# Nanobody variants against a MoaF-like domain-containing protein

The target is a MoaF-like domain-containing protein, or possibly one domain of it: MSKSFPYANRKFKLQMDNGLEVTNAYSGDGKTLNIEFLNGALKGTAMSVPFTWKAVTDKHFLISWQETDKSTVVHCDNFADKKSYAYYTMMDGSFFVMEGVIEEMA

The starting nanobody, numbered sequentially along its chain: QLQLVESGGGLVQAGGSLRLSCTASGSYSAIGWFRQGPGKEREFVAVIIASDGKTYYVDSVKGRFTISRDNAKNTLYLQMNSLKSEDTAVYYCAAAEAVSAQSFHYWGKGTRVTVSS

Backbone model:
């Protein structure tokens, strides 16, 4: 068993270079991510997904999930340096790469 | 590839009810309804998030509209009660592949709802 997720029960705001703004809130057991949309067509709505994680360094975390249609999302999040990188693969083969700022919320 | 076919639109008197249906040909990450009224931009109405089943509504329809689905038939419904003239619009079924990116790439052709006073 790997270590427990260090950011369990914590909430972060993400602002990505394609304009996407969300909050990412991690459950207390470190197994579920709640994403709330701060802009776009679904502003004010939220979704919850089970996720997996791996600490690659003491600063860099791979955080990934699949959505119900099997679209796949992989993040590399550096919480300490406030950088987020995201890779989205869609079922139609579309591929989006974005990066941005990640910052803990009070 | 994902195809969405709406039905159930029509003419209804203010205060009346109407139920819209949308049959999907495949999987989605979120599915919902948008509408476009005369001379207006398309707006969000309601959505179901497939991963957790939660539903969300624009404030102007809360308490009057109910979104639901029958997973066995892969069919989405919008029950519209207490209809008002401002609900007159073409209603579109729409689906997202990755709702976390708000990627609504699939749209039905729309079904017209007219609410007469």
């Amino acid at each position: 068993m790997s270590k427990s997720f260090p950011y369990a029960n914590r909430k972060f705001k993400l602002q990505m270079d394609n304009g996407l703004e969300v909050t990412n809130a991690y459950s207390g057991d470190g197994k579920t991510l709640n994403i709330e949309f701060l802009n776009g067509a679904l502003k004010g709505t939220a979704m919850s997904v089970p996720f997996t994680w791996k600490a690659v360094t003491d600063k860099h975390f791979l955080i990934s999930w699949q959505e119900t249609d099997k679209s796949t999302v992989v993040h590399c999040d550096n919480f300490a340096d406030k950088k987020s990188y995201a890779y989205y693969t869609m079922m139609d083969g579309s591929f989006f790469v974005m990066e941005g700022v990640i910052e803990e919320m009070a | 590839q994902l195809q969405l076919v709406e039905s159930g639109g029509g003419l209804v008197q203010a205060g009346g009810s109407l139920r819209l249906s949308c049959t999907a040909s495949g999987s989605y990450s979120a599915i919902g309804w948008f509408r476009q009224g005369p001379g207006k931009e398309r707006e969000f109405v309601a959505v179901i998030i497939a991963s957790d089943g939660k539903t969300y509504y624009v404030d102007s329809v809360k308490g009057r509209f109910t979104i639901s689905r029958d997973n066995a038939k892969n069919t989405l419904y919008l029950q519209m009660n207490s209809l008002k003239s401002e609900d007159t619009a073409v209603y579109y079924c729409a689906a997202a592949e990755a709702v976390s990116a708000q990627s609504f790439h699939y749209w039905g052709k729309g079904t017209r709802v007219t609410v007469s006073s």

All structures and effects on binding described here are computed predictions, not measurements.

## CDR3 and CDR1 beside the target's acidic loops

The starting nanobody serves as the initial template, and the first mutation is E97T, in CDR3. Binder E97 lies against target M90 and D92, with hydrogen bonds from its backbone to S71 and from its side chain to the backbone of D92.

The E97T variant is predicted to bind more strongly, and it becomes the template. Threonine only grazes target D69, S71, M90 and D92, while binder S103 gains contact with M90. The glutamate holds a negative charge close to that of D92, so relief of this repulsion likely outweighs the lost hydrogen bonds.

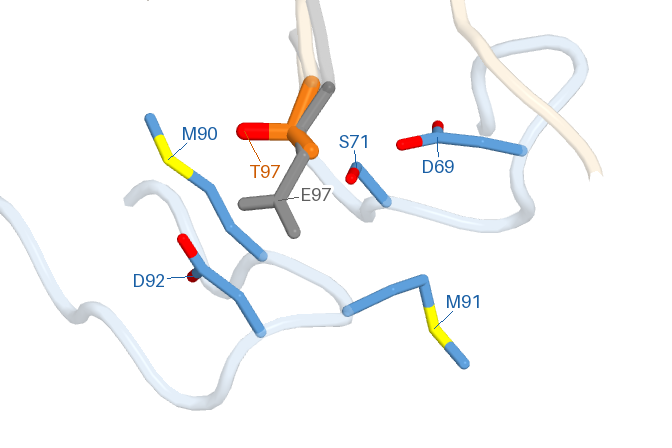
E97T near target D69, S71, M90 and D92, with the old side chain gray, the new one orange and target residues blue. Throughout, dashed lines are the polar contacts of just the one model drawn; the discussion ignores those that don't recur across predictions.

Y28Q changes a CDR1 tyrosine that only brushes target T68 and D69. With Y28Q, the binder likely ranks below the template, so tyrosine stays. Glutamine touches the same residues just as lightly, while binder S29 settles against target E67 and the T97 backbone gains a hydrogen bond to target S71. These contacts do not explain the decline.

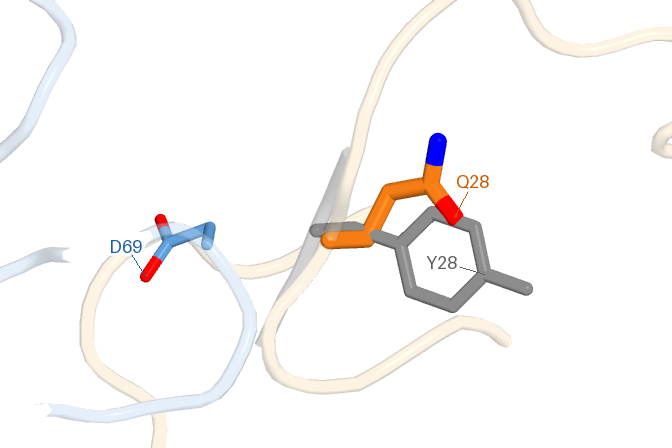
Y28Q beside target D69.

## CDR3 and the target surface around L42

The next variant combines Q102Y, S103T and H105R. Binder Q102 rests on target F37, G40 and L42 and hydrogen-bonds to the backbone of N39, A41 and L42. Binder S103 meets target M90, and H105 both contacts and hydrogen-bonds to target D92.

The predicted effect on binding is strongly negative. The binder cannot be placed reliably on the target, so its new contacts are unknown. Tyrosine may be unable to reproduce the hydrogen bonds of the glutamine amide, but any of the three mutations could contribute.

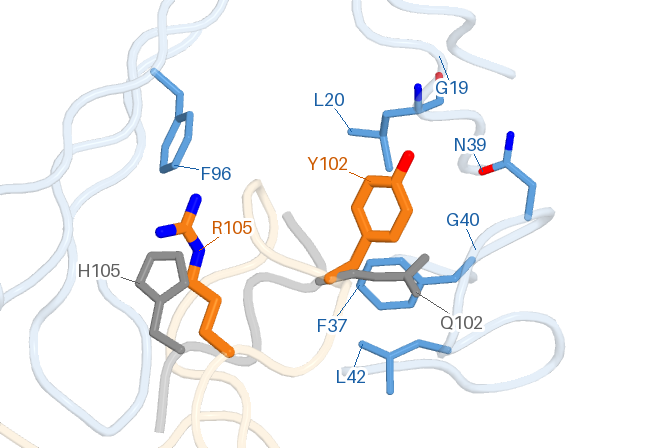
Q102Y and H105R with target L20, F37, N39, L42 and F96.

Another variant carries just Q102Y and H105R, again replacing the partners of the target's N39 to L42 stretch and of D92. It is expected to bind much less strongly than the template, and its placement is also uncertain. S103T is therefore unnecessary for the loss. Arginine might seem a natural partner for D92, but its effect cannot be separated from that of the tyrosine.

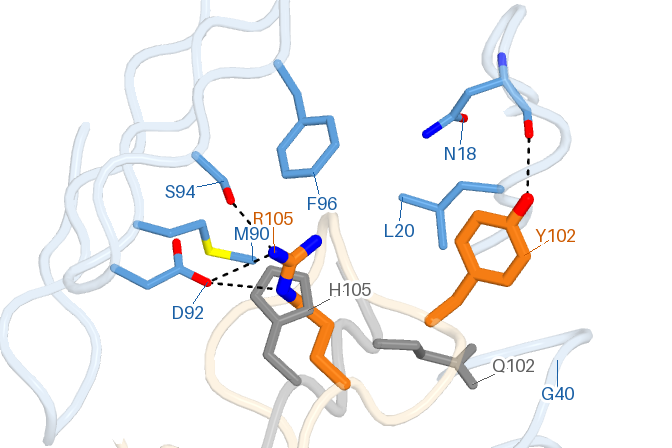
Q102Y and H105R with target L20, G40, M90, D92 and F96.

I49V, in CDR2, comes together with V99I and Q102G. Binder I49 and V99 both lean on target M47, the V99 backbone hydrogen-bonds to target E67, and Q102 sits against target F37, G40 and L42.

With these mutations, the binder likely ranks far below the template. No dependable binding arrangement emerges. Reshaping both side chains on M47 while removing the glutamine's contacts may disturb too much at once, although no single mutation can be blamed.

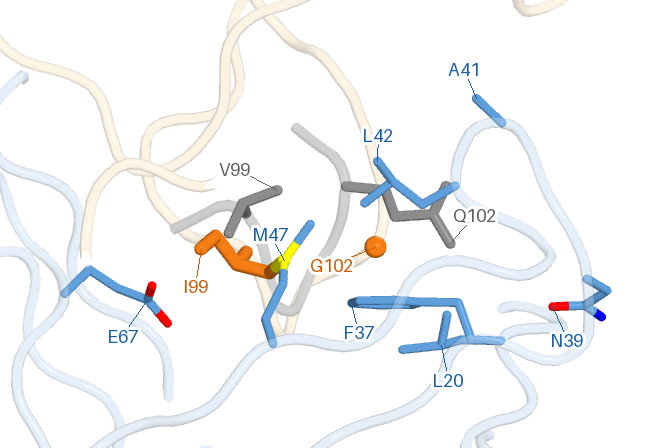
Q102G and V99I among target F37, L42, M47 and E67.

A98L, V99L and S103R each enlarge a CDR3 side chain. In the template, A98 and S103 touch target M90, while V99 touches target M47.

The computed effect on binding is strongly negative. Binder L98 reaches target E67, Y88 and M90, L99 spreads over F37, L42 and M47, and R103 lies on target F96. Other contacts form too, but binder D52 loses its hydrogen bond to the backbone of target S48. The added bulk may shift how the nanobody sits, and more contact need not mean a better fit.

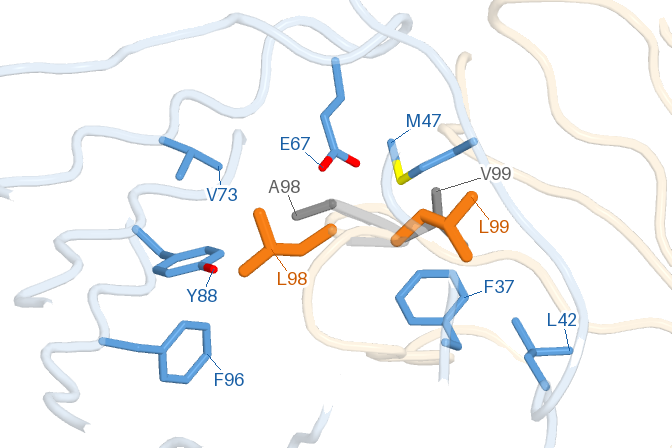
A98L and V99L with target F37, L42, M47, E67 and Y88.

## The binder loops around target E67 and D69

Y28R and A96Y alter two binder residues at the edge of the interface: Y28 skims target T68 and D69, and A96 skims D69. This variant is predicted to bind far less strongly, and its position on the target is left unresolved. Such light original contacts offer little explanation, though a tyrosine may not fit in the space of an alanine near the base of CDR3.

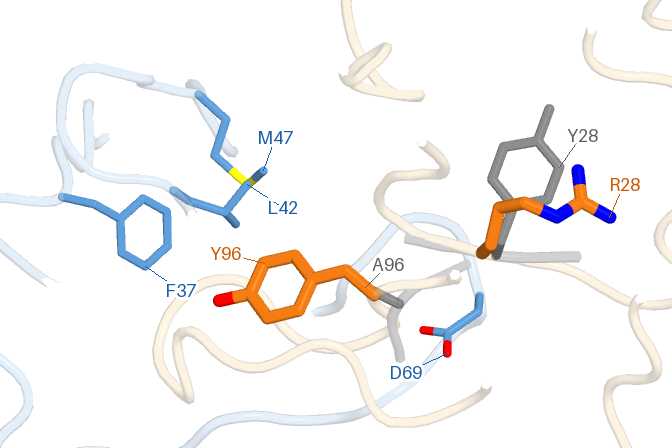
A96Y and Y28R with target F37, L42, M47 and D69.

Next come Y56F, T97R and S100W. Binder Y56 covers target T45 and A46 and hydrogen-bonds to the A46 backbone. T97 lightly touches target D69, S71, M90 and D92, and S100 hydrogen-bonds to target E67 through both backbone and side chain.

With this combination, the binder likely ranks well below the template, and no trustworthy complex is obtained. Phenylalanine removes a hydroxyl, arginine adds length and charge, and tryptophan replaces a small hydrogen-bond donor with a bulky ring system. Any of these could be costly.

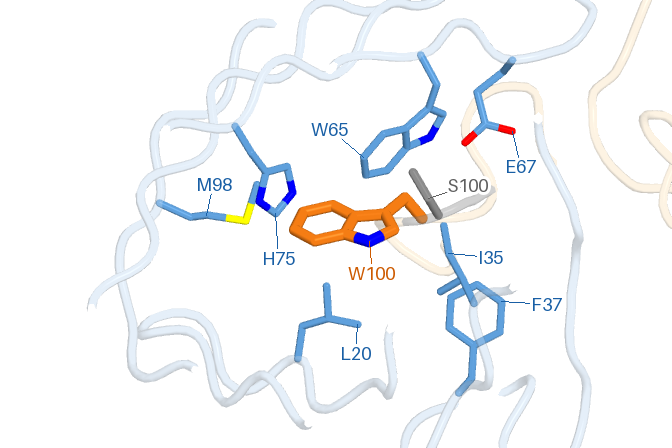
S100W among target L20, I35, F37, W65 and E67.

S29Y is paired with Q102Y. Binder S29, in CDR1, hydrogen-bonds to target E67, while Q102 engages the target backbone at N39, A41 and L42. The expected effect on binding is strongly negative, with no clear docking position. Every variant containing Q102Y has fared poorly, which makes it suspect, but each also carries another mutation.

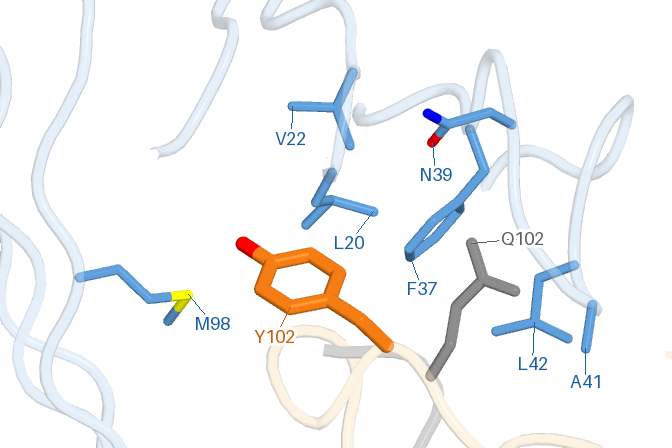
Q102Y near target L20, F37, N39, A41 and L42.

S100L changes only the CDR3 serine that hydrogen-bonds to target E67. The S100L variant is expected to bind much less strongly, and the model cannot seat it with confidence. A serine hydroxyl can donate a hydrogen bond to a carboxylate in very little space. Leucine needs more room and has no side-chain donor, which suggests that this position depends on small size, polarity or both.

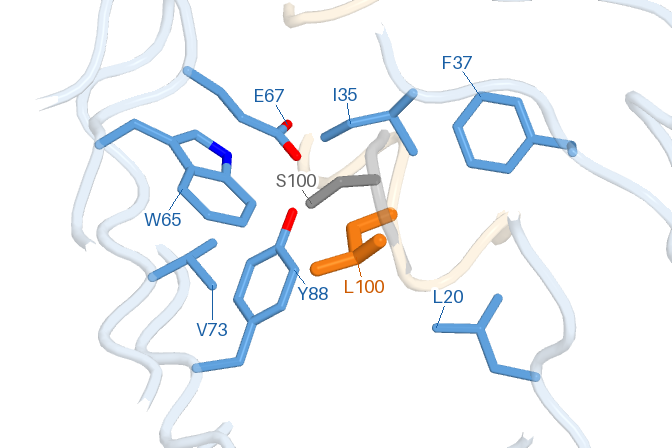
S100L with target F37, W65, E67, V73 and Y88.

S29Y alone replaces the CDR1 serine that bonds to the same target glutamate. With S29Y, the binder likely ranks far below the template, again without a reliable placement. This mutation could thus account for the earlier loss with S29Y and Q102Y. Tyrosine retains a hydroxyl, but its ring presumably holds that group too far out to serve E67 as serine does.

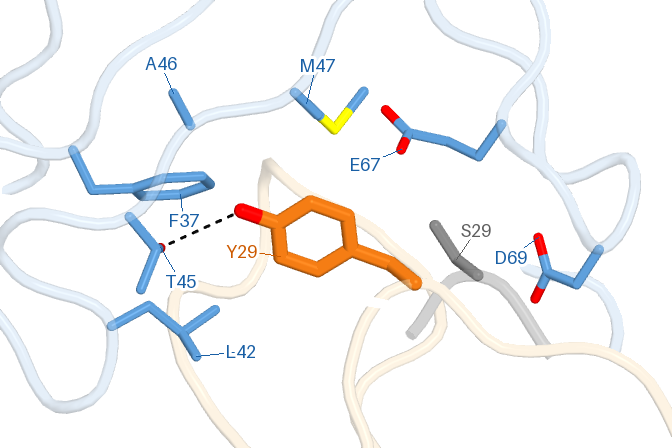
S29Y with target L42, M47, E67 and D69.

## CDR3 and the target strands bearing Y88 and F96

The template, still carrying only E97T, now receives A101L, Q102G and S103Y. Binder A101 touches target Y88, Q102 holds the target surface from F37 to L42, and S103 rests on target M90.

The predicted effect on binding is positive, and this variant becomes the template. L101 nestles among target Y88, M90, F96 and M98, whose aromatic and sulfur-containing side chains suit a leucine. G102 makes only glancing contact with target L20, F37 and L42, as does Y103 with F96. Elsewhere, the binder's A98 backbone bonds to target S71 and S100 meets target M47, while binder F44 leaves target L42. Hydrophobic burial plausibly offsets the lost glutamine contacts, though this variant cannot apportion the credit.

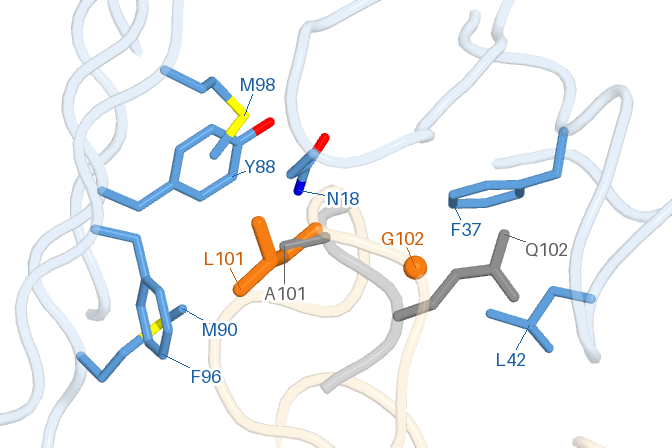
Q102G and A101L with target F37, L42, Y88, M90, F96 and M98.

L101A changes only the binder leucine lying against target Y88, M90, F96 and M98. The L101A variant is predicted to bind far less strongly, so leucine stays. Alanine reaches only Y88. Some contacts appear elsewhere, including binder V99 on target F37, but binder D52 and T97 lose their respective hydrogen bonds to target S48 and D69. This isolated change supports the inference that filling the hydrophobic patch from position 101 is central to the template's fit.

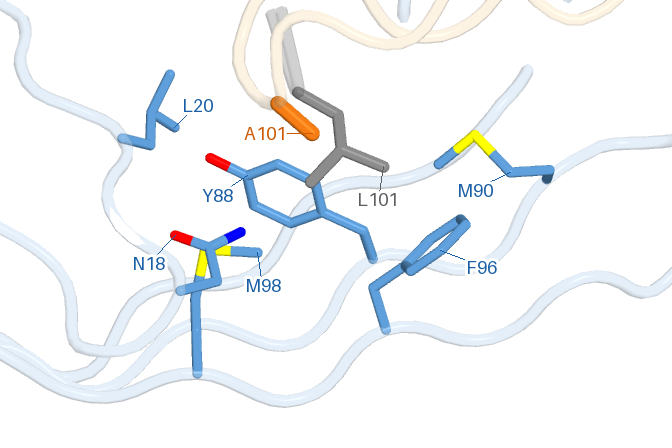
L101A facing target Y88, M90, F96 and M98.

## The serines facing target E67

S100E replaces a binder serine that now touches target M47 as well as hydrogen-bonding to E67. With S100E, the binder likely ranks far below the template, and its binding geometry is undetermined. Glutamate removes the hydroxyl donor and could repel E67. Since leucine and the tryptophan-containing variant also fare badly, the simplest shared explanation is the loss of a compact hydrogen-bonding side chain.

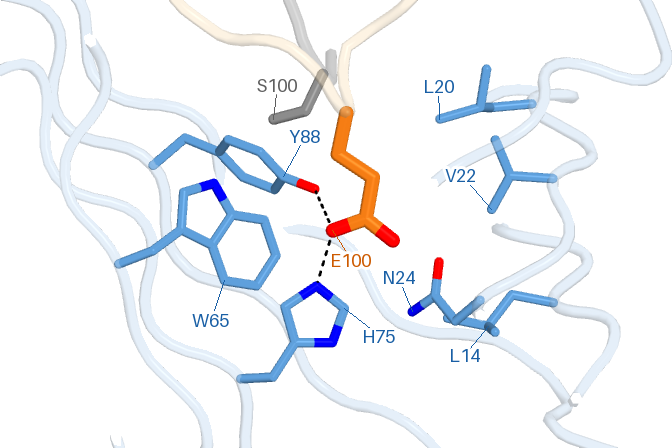
S100E among target L20, V22, N24, W65, H75 and Y88.

S29Y is now applied to the L101-containing template, where binder S29 still hydrogen-bonds to target E67. Its modelled effect on binding is strongly negative, and no convincing complex results. The same outcome in two backgrounds suggests a local preference for serine that the CDR3 changes do not relieve.

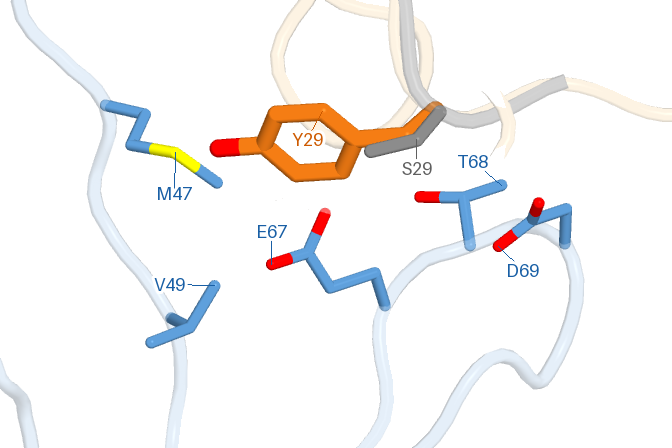
S29Y, laid onto the earlier design's pose, with target M47, E67, T68 and D69.

## The flanks and middle of CDR3

T97M and Y103R are introduced together. In the current template, T97 contacts target M90 and hydrogen-bonds to D69 and the backbone of M91, while Y103 just brushes target F96.

This variant is predicted to bind more strongly, and it becomes the template. M97 lies along target D69, M91 and D92, whereas R103 only grazes target N18 and F96. Binder S100 gains a hydrogen bond to target Y88, and the binder's A98 backbone switches its bond from target S71 to D69. Methionine may help by offering reach without glutamate's charge, and arginine may complement the target's nearby acidic residues. Neither mutation is tested alone.

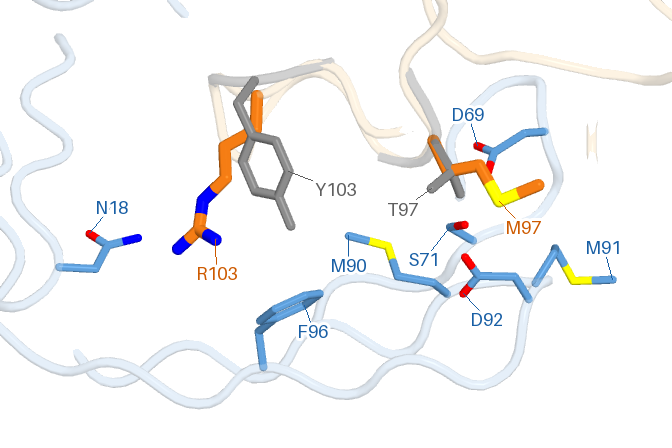
T97M and Y103R with target N18, D69, M91, D92 and F96.

L101A and G102Q put the starting residues back at two binder positions. L101 here contacts target Y88, F96 and M98, and G102 scarcely reaches target L20, F37 and L42.

With this pair, the binder likely ranks far below the template, and neither mutation is kept. Q102 regains its packing and its hydrogen bonds to the target backbone at N39, A41 and L42, but A101 touches only Y88. Binder A98 also loses its bond to target D69 and its contact with Y88. The glutamine's polar network apparently cannot make up for the missing leucine.

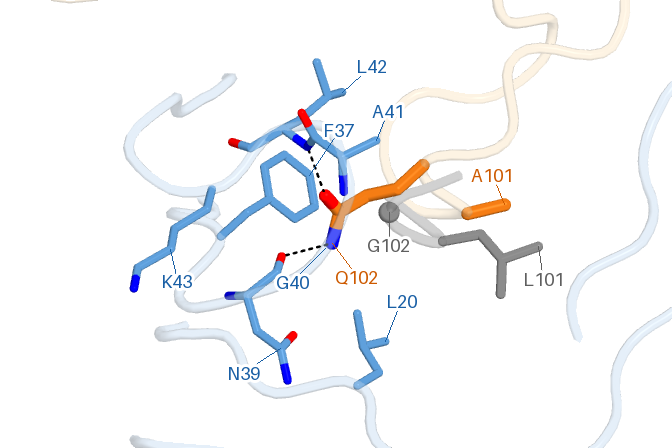
G102Q and L101A with target L20, F37, N39, A41 and L42.

## The interface as a whole

The best design of the series differs from the start by E97M, A101L, Q102G and S103R, and it is predicted to bind far more strongly.

Its sequence is: QLQLVESGGGLVQAGGSLRLSCTASGSYSAIGWFRQGPGKEREFVAVIIASDGKTYYVDSVKGRFTISRDNAKNTLYLQMNSLKSEDTAVYYCAAAMAVSLGRFHYWGKGTRVTVSS

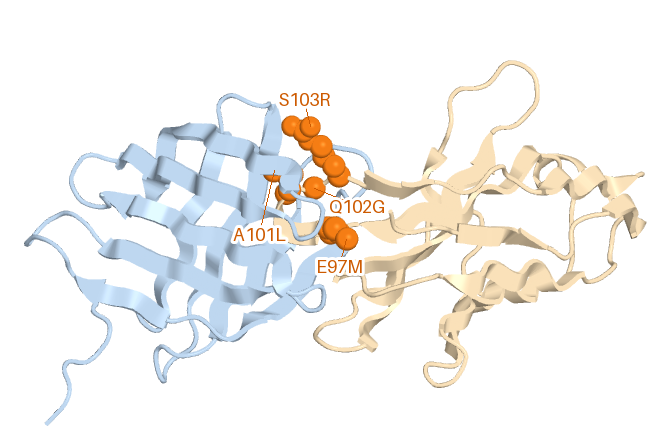
The final complex, with the target pale blue, the binder pale orange and side chains that differ from the start as orange spheres.

The predictions favor a binder that pairs hydrophobic packing with compact hydrogen bonding. Position 101 does best with a substantial nonpolar side chain, here leucine, against target Y88, F96 and M98. Positions 29 and 100 favor serines directed at target E67. At position 97, beside target D69 and D92, an uncharged threonine or methionine is preferred. Glycine at 102 and arginine at 103 suit this arrangement, although their individual contributions are unresolved.

Around this core, binder I49 and V99 cover target M47, A98 fits against target E67, Y88 and M90, and F104 meets target L42. Binder Y56 and Y106 add packing and hydrogen bonds at target A46 and D92, respectively.

The predictions argue against a negative charge at binder position 97, larger replacements for either serine, alanine at 101, glutamine at 28, and enlarging 98, 99 and 103 together. Added bulk is most clearly favored where it fills the target's hydrophobic patch and leaves the hydrogen bonds to E67 intact.